The target is a bacterial cupin domain-containing protein.

Target sequence: MASEFTDADFFEHVQRYGSKELDWEPFAAQGDLKEEYRRAHVRMVGASITGKHYEPGTVTADNFTLSVMMMPPGAVAPSHAHEVEEVFFVVKGELTAWWEDDDGRIVDTVLKEREMIYSPAGVMHGLRNHTDVEALVQVVIGVGRPQKPTYLDATLTEL

Starting minibinder sequence: SDREAIRFLELAAGAFEAIKGSPAQMEILKRYQRNRIKKVADNPGLSEEARSMAREILREYLS

This is the structural model for those sequences.
Amino acid sequence: MASEFTDADFFEHVQRYGSKELDWEPFAAQGDLKEEYRRAHVRMVGASITGKHYEPGTVTADNFTLSVMMMPPGAVAPSHAHEVEEVFFVVKGELTAWWEDDDGRIVDTVLKEREMIYSPAGVMHGLRNHTDVEALVQVVIGVGRPQKPTYLDATLTEL
Amino acid sequence: SDREAIRFLELAAGAFEAIKGSPAQMEILKRYQRNRIKKVADNPGLSEEARSMAREILREYLS
Repeated sequence: MASEFTDADFFEHVQRYGSKELDWEPFAAQGDLKEEYRRAHVRMVGASITGKHYEPGTVTADNFTLSVMMMPPGAVAPSHAHEVEEVFFVVKGELTAWWEDDDGRIVDTVLKEREMIYSPAGVMHGLRNHTDVEALVQVVIGVGRPQKPTYLDATLTEL
Repeated sequence: SDREAIRFLELAAGAFEAIKGSPAQMEILKRYQRNRIKKVADNPGLSEEARSMAREILREYLS
């Protein structure tokens, strides 16, 4: 570590969920298309999937992004894949997670709090909040500047 | 139905055009859509319009 890091630098690398506002914009167009796609993010490391190079108030990292997605009751993150691996770690509530193969078959399970799924690069996967309360899921994408997700539902491709 | 198949094919072709500048997205979408489009091409219960459209998409994007 460089000898020039200060106490102030330390605090600039701390990220606090409770001091941030939910950002509804990244999925707003999806939610306008289909209400169940409406969900929000709190970005902590990097800019996440928005395609932005920079996000004020986040920690910059070379090798991953990290955010917390808030999924309202009944919300869906529809089948998508990234060019790199992605992790969903359940912080609050329960979520149904799935993989979808190229024949349209789905394998799924319920993830409870502190459970997670790792999805390899190129694997179509998704989440549903099958409950009547909000859920929080930590999302890690295995690159510092992720490309937009590839959605299986073509109506989402240009949003 | 025939209407649903044609709509699916139109959306798939549009998506391929939209992402053709991204090799990573293109490779992923090709993998997931090939069999679904081929099922339309090979389905004798659908119109020749739908089947022909599916074959053209397979040739243009998935050959």

All structures and binding outcomes here are computed predictions; none is measured.

## Mutant 1

In the binder, Gln25 hydrogen-bonds to the backbone of target Pro149, Tyr32 to the backbone of target Glu100 and Met124, and Asn35 to target Asp103. Does Gln25→Met + Tyr32→Phe + Asn35→Tyr undermine what the parent sequence, the best design so far, does well?

Result: Yes, predicted binding falls sharply, and the parent stays. No reliable binding arrangement emerges, perhaps because the original hydrogen-bonding groups are gone.

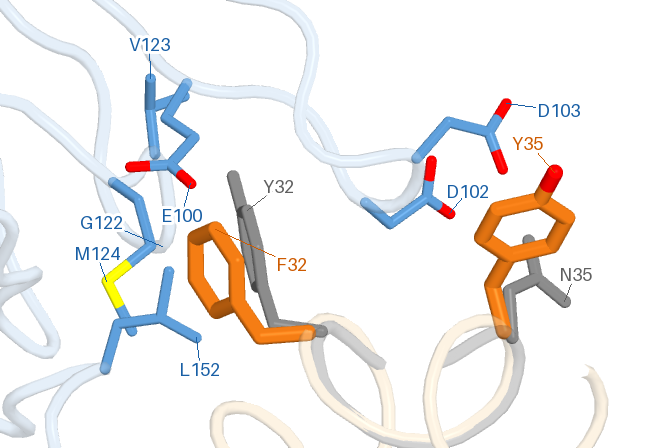
Tyr32→Phe and Asn35→Tyr, overlaid on the parent's pose near target Glu100, Asp103 and Met124, with old side chains gray, new ones orange and target residues blue. Here and below, any dashes link polar atoms that lie close in one sampled model; the description keeps to bonds found in a majority of the models.

## Mutant 2

Binder Phe8 has no consistent target contact, while loop residue Ser22 hydrogen-bonds to target Gln147. With Phe8→Trp + Ser22→Leu, does the binder hold on any differently?

Result: Yes, it is predicted to hold on better, and both replacements are kept. Neither new side chain makes a lasting contact, though binder Gln25 gains a hydrogen bond to the backbone of target Lys148. The benefit may be indirect.

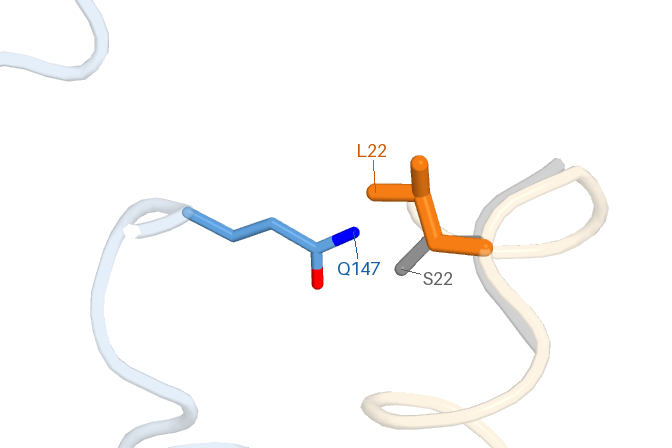
Ser22→Leu beside target Gln147.

## Mutant 3

In the binder's first helix, Ala18 rests against target Glu158 and Ile19 grazes target Thr157. In its second, Gln33 hydrogen-bonds to the backbone of target Leu152. Does Ala18→Ile + Ile19→Lys + Gln33→Phe retain less affinity than the parent sequence?

Result: Yes, far less is predicted, and the mutant is dropped. It cannot be placed with confidence. Branched isoleucine might crowd target Glu158, but its effect is not isolated.

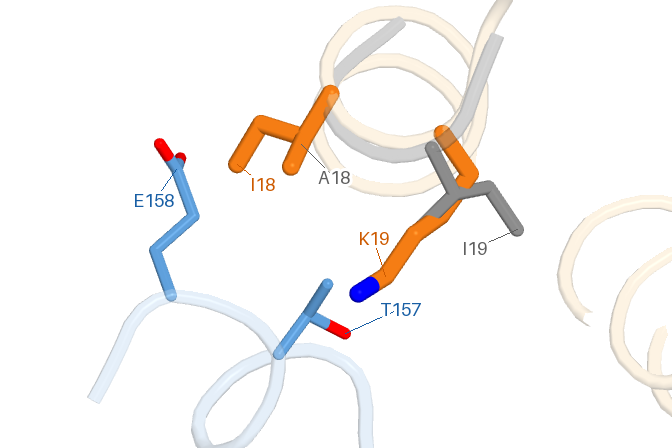
Ala18→Ile and Ile19→Lys on the parent's pose, near target Thr157 and Glu158.

## Mutant 4

Binder Leu11, in the first helix, lies against target Thr155. Binder Ile19 and Gln33 still meet target Thr157 and Leu152, respectively. Should Leu11→Gly + Ile19→Lys + Gln33→Phe be avoided?

Result: No, it greatly boosts predicted binding and becomes the parent sequence. Gly11 only brushes target Ala154 and Thr155, Lys19 hydrogen-bonds to the backbone of target Lys148, and Phe33 covers hydrophobic target Leu152 and Ala154. Binder Trp8 now bonds to the backbone of target Leu152 and contacts Asp153 and Ala154, although binder Asn35 loses its bond to target Asp103.

Removing the leucine may let the tryptophan approach. Mutant 3 shares Lys19 and Phe33, so the difference lies in gaining Gly11, keeping Ala18, or both.

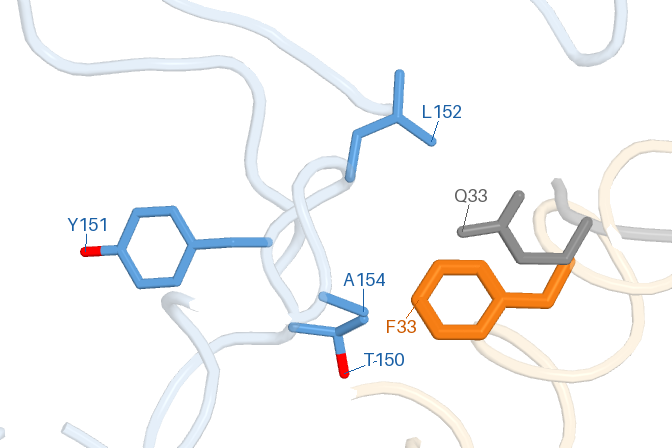
Gln33→Phe beside target Leu152 and Ala154.

## Mutant 5

Binder Ala18 touches target Glu158, and binder Gln25 hydrogen-bonds to target Glu83, Lys148 and Thr150. Binder Tyr32 nestles among target Asp101, Asp102, Met124 and Leu152. Is Ala18→Ser + Gln25→Ala + Tyr32→Ala harmful or helpful?

Result: Very harmful, according to the prediction, and the parent stays. No dependable complex emerges, plausibly because alanine supplies neither glutamine's hydrogen bonds nor tyrosine's broad packing surface.

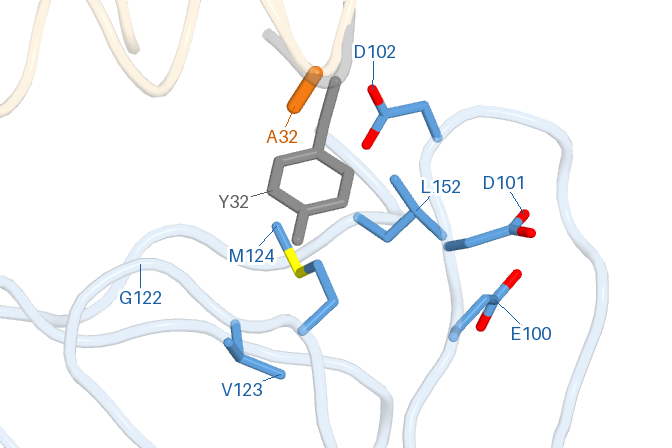
Tyr32→Ala on the parent's pose, among target Asp101, Asp102, Met124 and Leu152.

## Mutant 6

Binder Leu22 leans on target Gln147, binder Arg31 forms a salt bridge with target Asp102, and binder Asn35 skims target Asp103. For someone considering an order, does Leu22→Lys + Arg31→Met + Asn35→Trp bind better or worse than the parent sequence?

Result: Worse; predicted binding drops steeply, so it is set aside. Its placement is uncertain. Losing a positive charge and adding bulk beside two target aspartates may contribute.

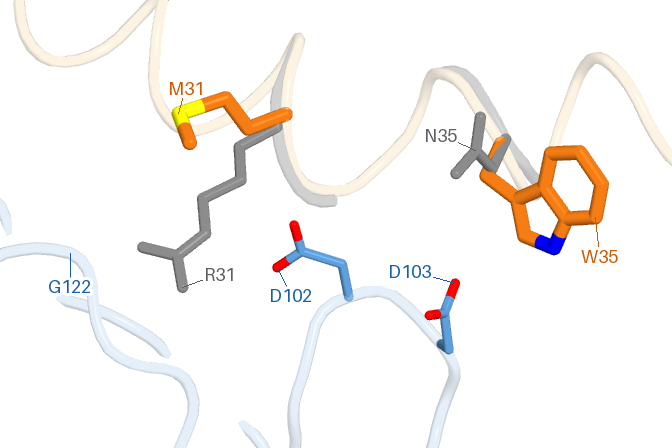
Arg31→Met and Asn35→Trp on the parent's pose, near target Asp102 and Asp103.

## Mutant 7

Binder Gly14, in the first helix, scarcely reaches target Glu158, while Arg31, in the second, pairs with target Asp102. Does Gly14→Asn + Arg31→Lys undermine what the parent sequence does well?

Result: Yes, it severely undermines modelled binding and is not kept. No convincing pose appears. Lysine preserves the charge and position 14 has little contact to lose, so the contacts do not explain so large a drop.

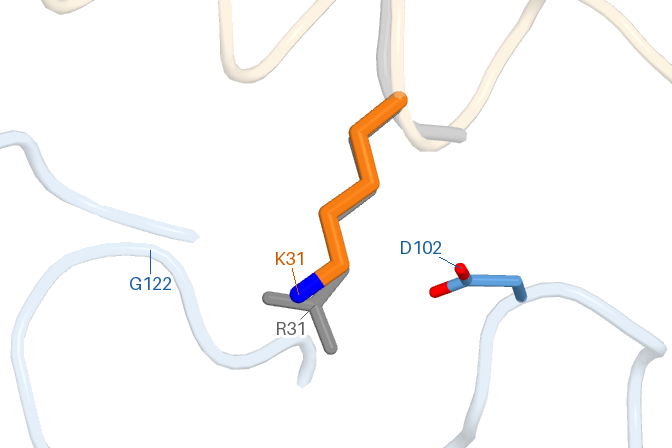
Arg31→Lys on the parent's pose, near target Asp102 and Gly122.

## Mutant 8

Binder Trp8 and Lys19 hydrogen-bond to the target backbone at Leu152 and Lys148, respectively, and binder Phe33 covers target Leu152 and Ala154. Does swapping in Trp8→Tyr + Lys19→Glu + Phe33→Gln change the binder's hold?

Result: Yes, it loses much of its predicted hold, and the parent stays. Tyr8 has no stable contact, Glu19 hydrogen-bonds to target Thr150, and Gln33 bonds to the backbone of target Leu152. Binder Gln25 loses its bonds to target Lys148 and Thr150, and binder Ala18 leaves target Glu158. The new bonds apparently cannot offset these losses and the missing aromatic packing.

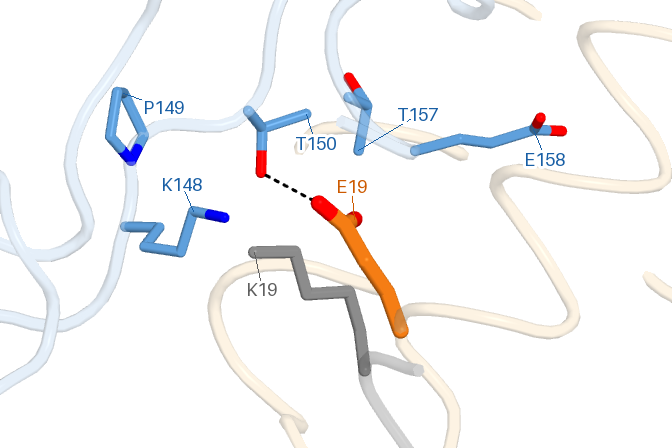
Lys19→Glu near target Lys148, Thr150 and Thr157.

## Mutant 9

Binder Trp8 lies along target Leu152 to Ala154, while binder Leu22 and Arg31 meet target Gln147 and Asp102, respectively. Does Trp8→Tyr + Leu22→Asp + Arg31→Lys retain less affinity than the parent sequence?

Result: Yes, its computed affinity is much lower, and it is dropped. Tyr8 touches target Ala154 but lacks the backbone bond, Asp22 hardly reaches target Gln147, and Lys31 meets target Asp102 without a salt bridge. Binder Gln25 again loses its bonds to target Lys148 and Thr150, suggesting a disturbance beyond the replaced sites.

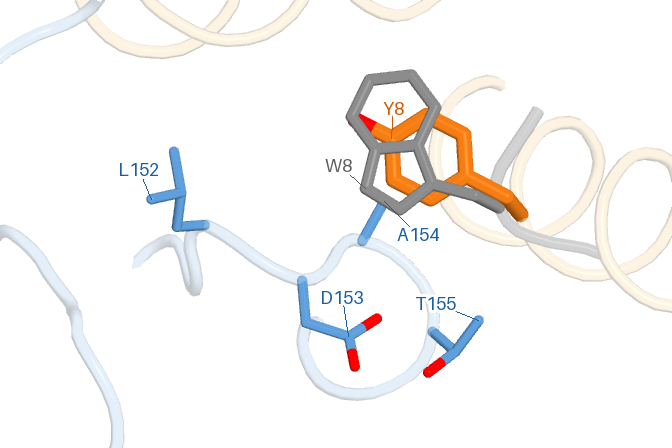
Trp8→Tyr beside target Leu152, Asp153 and Ala154.

## Mutant 10

Binder Gly11 brushes target Ala154 and Thr155. In the second helix, Ala24 sits against target Glu83 and Arg31 pairs with target Asp102. Should Gly11→Ala + Ala24→Gly + Arg31→Lys be avoided?

Result: Yes, predicted binding drops heavily, and the parent stays. Without a trustworthy pose, the cause is uncertain. Glycine may loosen the second helix, and Ala11 may hinder close approach.

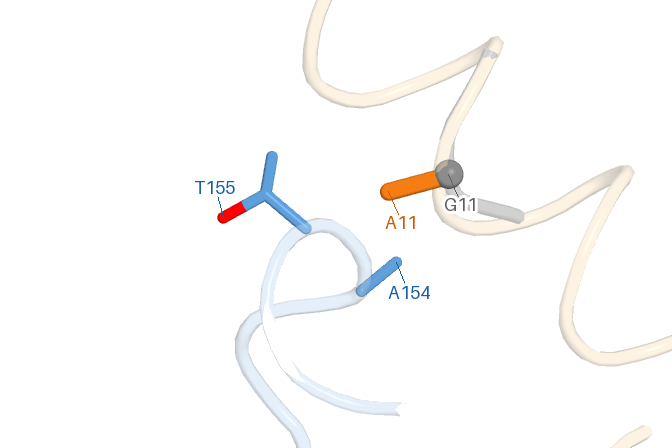
Gly11→Ala on the parent's pose, near target Ala154 and Thr155.

## Mutant 11

Binder Gly14 grazes target Glu158. In the second helix, Leu29 rests on target Thr150 and Arg31 salt-bridges to target Asp102. Is Gly14→Asn + Leu29→Met + Arg31→Lys harmful or helpful?

Result: Helpful, by prediction, and all three replacements carry forward. Asn14 still only grazes target Glu158, Met29 rests on target Thr150, and Lys31 touches target Asp102 without the salt bridge. Binder Gln25 gains contact with target Gln147.

Only Met29 separates this design from mutant 7, so it earns the credit in this background. Its flexible, unbranched side chain may settle against the target more easily than leucine.

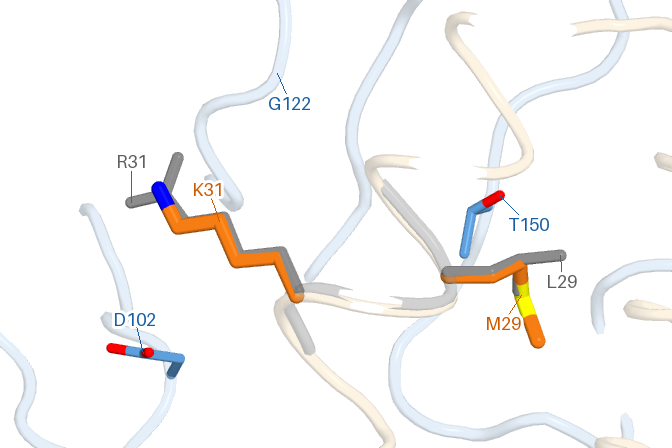
Arg31→Lys and Leu29→Met near target Asp102, Gly122 and Thr150.

## Mutant 12

Binder Ala18 and Leu22 contact target Glu158 and Gln147, respectively, while binder Lys39 has no regular target partner. As a candidate to order, does Ala18→Leu + Leu22→His + Lys39→Gln bind better or worse than the parent sequence?

Result: Much worse in the prediction, so it is not kept. Its position on the target is unresolved. As in mutant 3, a larger residue at binder position 18 may fit poorly.

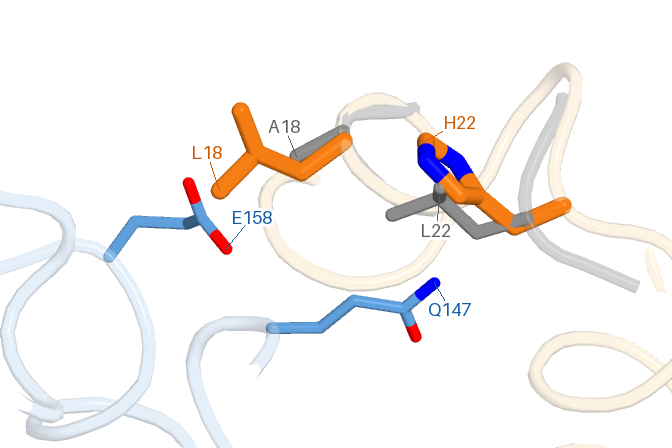
Ala18→Leu and Leu22→His on the parent's pose, near target Gln147 and Glu158.

## Mutant 13

Binder Trp8 bonds to the backbone of target Leu152, binder Gly11 skims target Ala154 and Thr155, and binder Lys31 touches target Asp102. Does Trp8→Tyr + Gly11→Ala + Lys31→Arg undermine the parent sequence's strengths?

Result: Yes, modelled binding suffers greatly, and the parent stays. Arg31 restores the salt bridge, and Ala11 contacts target Ala154, Thr155 and Glu158. However, Tyr8 lacks the backbone bond, and binder Ala18 and Gln25 lose their packing against target Glu158 and Gln147. Added contacts seemingly cannot make up for an altered fit.

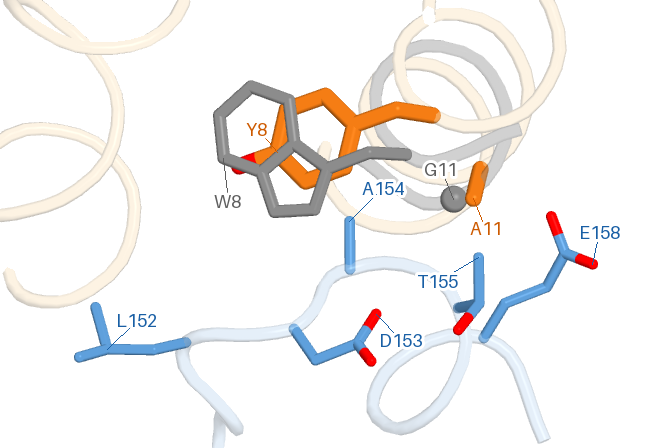
Trp8→Tyr and Gly11→Ala near target Leu152, Ala154, Thr155 and Glu158.

## Mutant 14

Binder Trp8, Tyr32 and Arg36 all contact target Leu152. Tyr32 also bonds to the backbone of target Gly122 and Met124, and Arg36 salt-bridges to target Glu100. With Trp8→Gln + Tyr32→His + Arg36→Gly, does the binder hold on differently?

Result: Yes, its expected hold is far weaker, and it is discarded. No clear pose emerges. Shrinking all three side chains probably strips away both polar bonds and the packing around target Leu152.

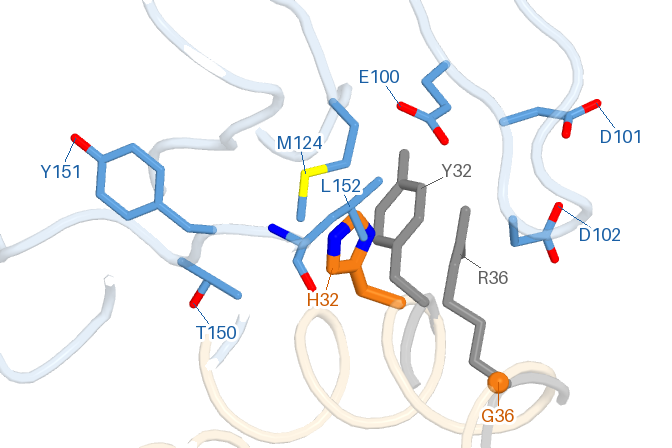
Tyr32→His and Arg36→Gly on the parent's pose, near target Glu100, Met124 and Leu152.

## Mutant 15

Binder Trp8 bonds to target Leu152, binder Gly11 brushes target Ala154 and Thr155, and binder Gln25 bonds to target Glu83, Lys148 and Thr150. Does Trp8→Phe + Gly11→Pro + Gln25→Arg retain less affinity than the parent sequence?

Result: Yes, it retains far less predicted affinity, and the parent stays. The complex is poorly defined. Proline may distort the first helix, phenylalanine lacks tryptophan's hydrogen-bond donor, and arginine may be too long for glutamine's site.

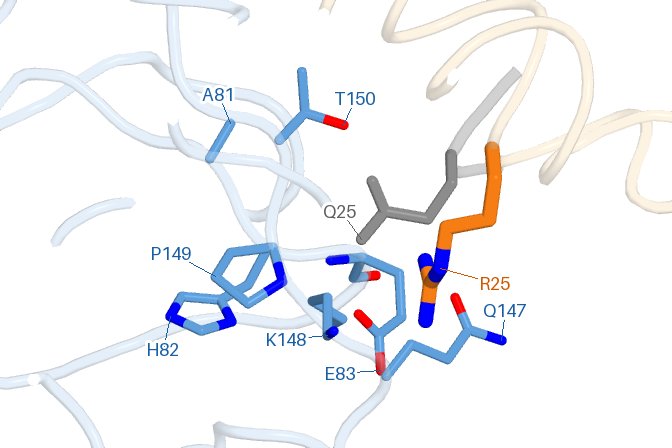
Gln25→Arg on the parent's pose, near target Glu83, Lys148 and Thr150.

## Mutant 16

Binder Ile28 fits against target Ala81, Gly122 and Thr150. Binder Gly11 lightly touches target Ala154 and Thr155, and binder Asn35 grazes target Asp103. Should Gly11→Phe + Ile28→Thr + Asn35→Arg be avoided?

Result: Yes, computed binding plunges, and it is dropped. There is no reliable pose to inspect, but threonine may underfill isoleucine's site, and phenylalanine may hold the first helix away from the target.

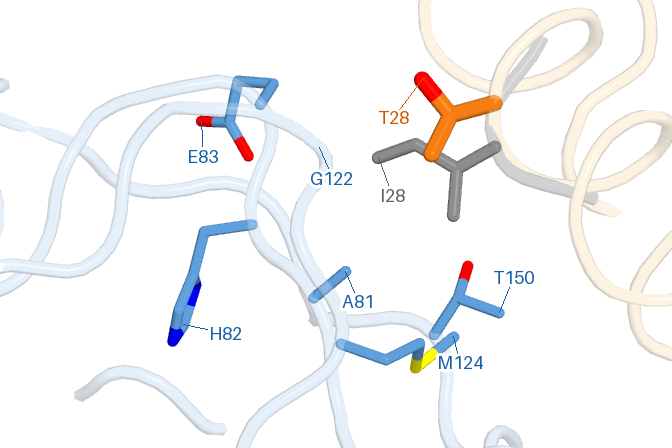
Ile28→Thr on the parent's pose, near target Ala81, Gly122 and Thr150.

## Mutant 17

Binder Gly11 skims target Ala154 and Thr155, and binder Lys19 hydrogen-bonds to the backbone of target Lys148. Is Gly11→Ala + Lys19→Glu harmful or helpful?

Result: Strongly harmful to predicted binding, so the parent stays. The binder adopts a different pose, with Ala11 against target Thr150 and Glu19 against target Val84 and Ala121. Glutamate cannot donate lysine's hydrogen bond, which, together with the added methyl group at position 11, may disfavor the earlier arrangement.

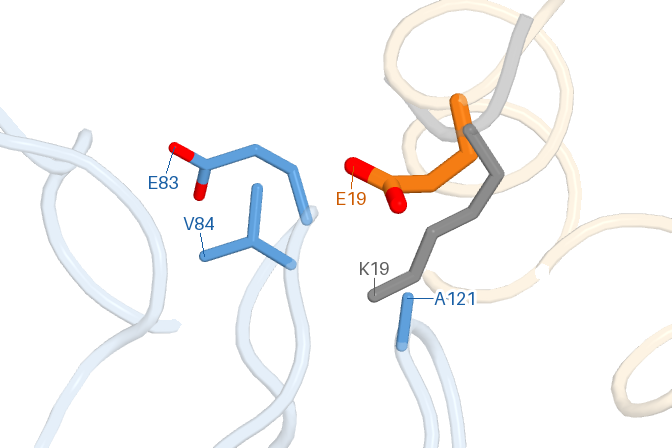
Lys19→Glu near target Glu83, Val84 and Ala121, with the parent overlaid on the mutant's pose.

## Mutant 18

Binder Arg7 grazes target Thr155, binder Ala15 sits against target Thr157, and binder Gln25 bonds to target Glu83, Lys148 and Thr150. If you were weighing an order, would Arg7→Pro + Ala15→Ile + Gln25→Glu bind better or worse than the parent sequence?

Result: Worse; predicted binding falls a long way, and it is not kept. No firm placement emerges. Glu25 may repel target Glu83, while proline may disrupt the first helix and isoleucine may crowd target Thr157.

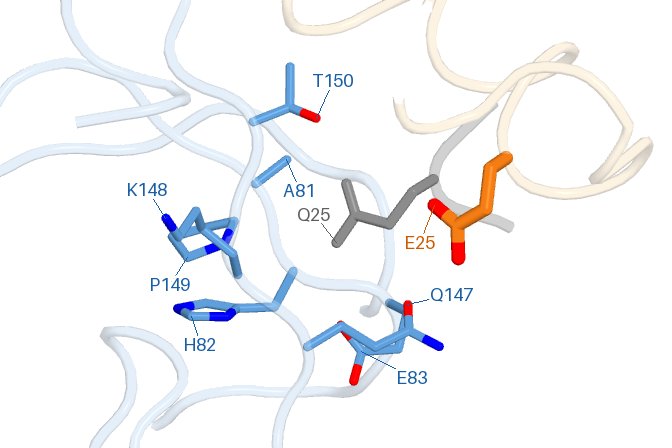
Gln25→Glu on the parent's pose, near target Glu83, Lys148 and Thr150.

## What the target wants

The best design is mutant 11, which also carries the replacements of mutants 2 and 4 and is predicted to bind far better than the start.

Final sequence: SDREAIRWLEGAANAFEAKKGLPAQMEIMKKYFRNRIKKVADNPGLSEEARSMAREILREYLS

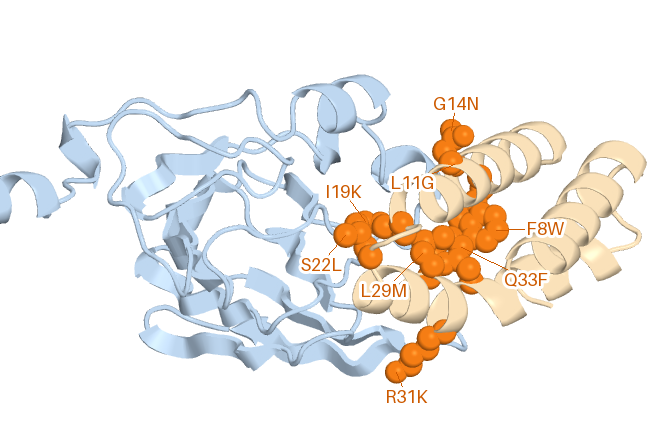
The final complex, with the target pale blue, the binder pale orange and side chains that differ from the start as orange spheres.

The predictions favor a second helix that combines hydrogen bonding with close packing. Binder Gln25 offers a neutral amide to target Glu83, Lys148 and Thr150, while hydrophobic Ile28 and flexible Met29 rest against that same threonine. Aromatic Tyr32 and Phe33 on the binder cover target Leu152, with the tyrosine also bonding to the target backbone. Positive Lys31 and Arg36 meet target Asp102 and Glu100, although a salt bridge from position 31 is dispensable.

On the binder's first helix, the predictions favor tryptophan at 8 and lysine at 19, both bonding to the target backbone, with glycine at 11 and small alanines at 15 and 18. Leucine at loop position 22 lies against target Gln147.

The predictions disfavor designs that enlarge binder positions 11, 15 or 18, put proline in the first helix, place acidic residues at 19, 22 or 25, or replace Trp8, Gln25 or Tyr32. Those replacements always come with others, so each warning is an inference.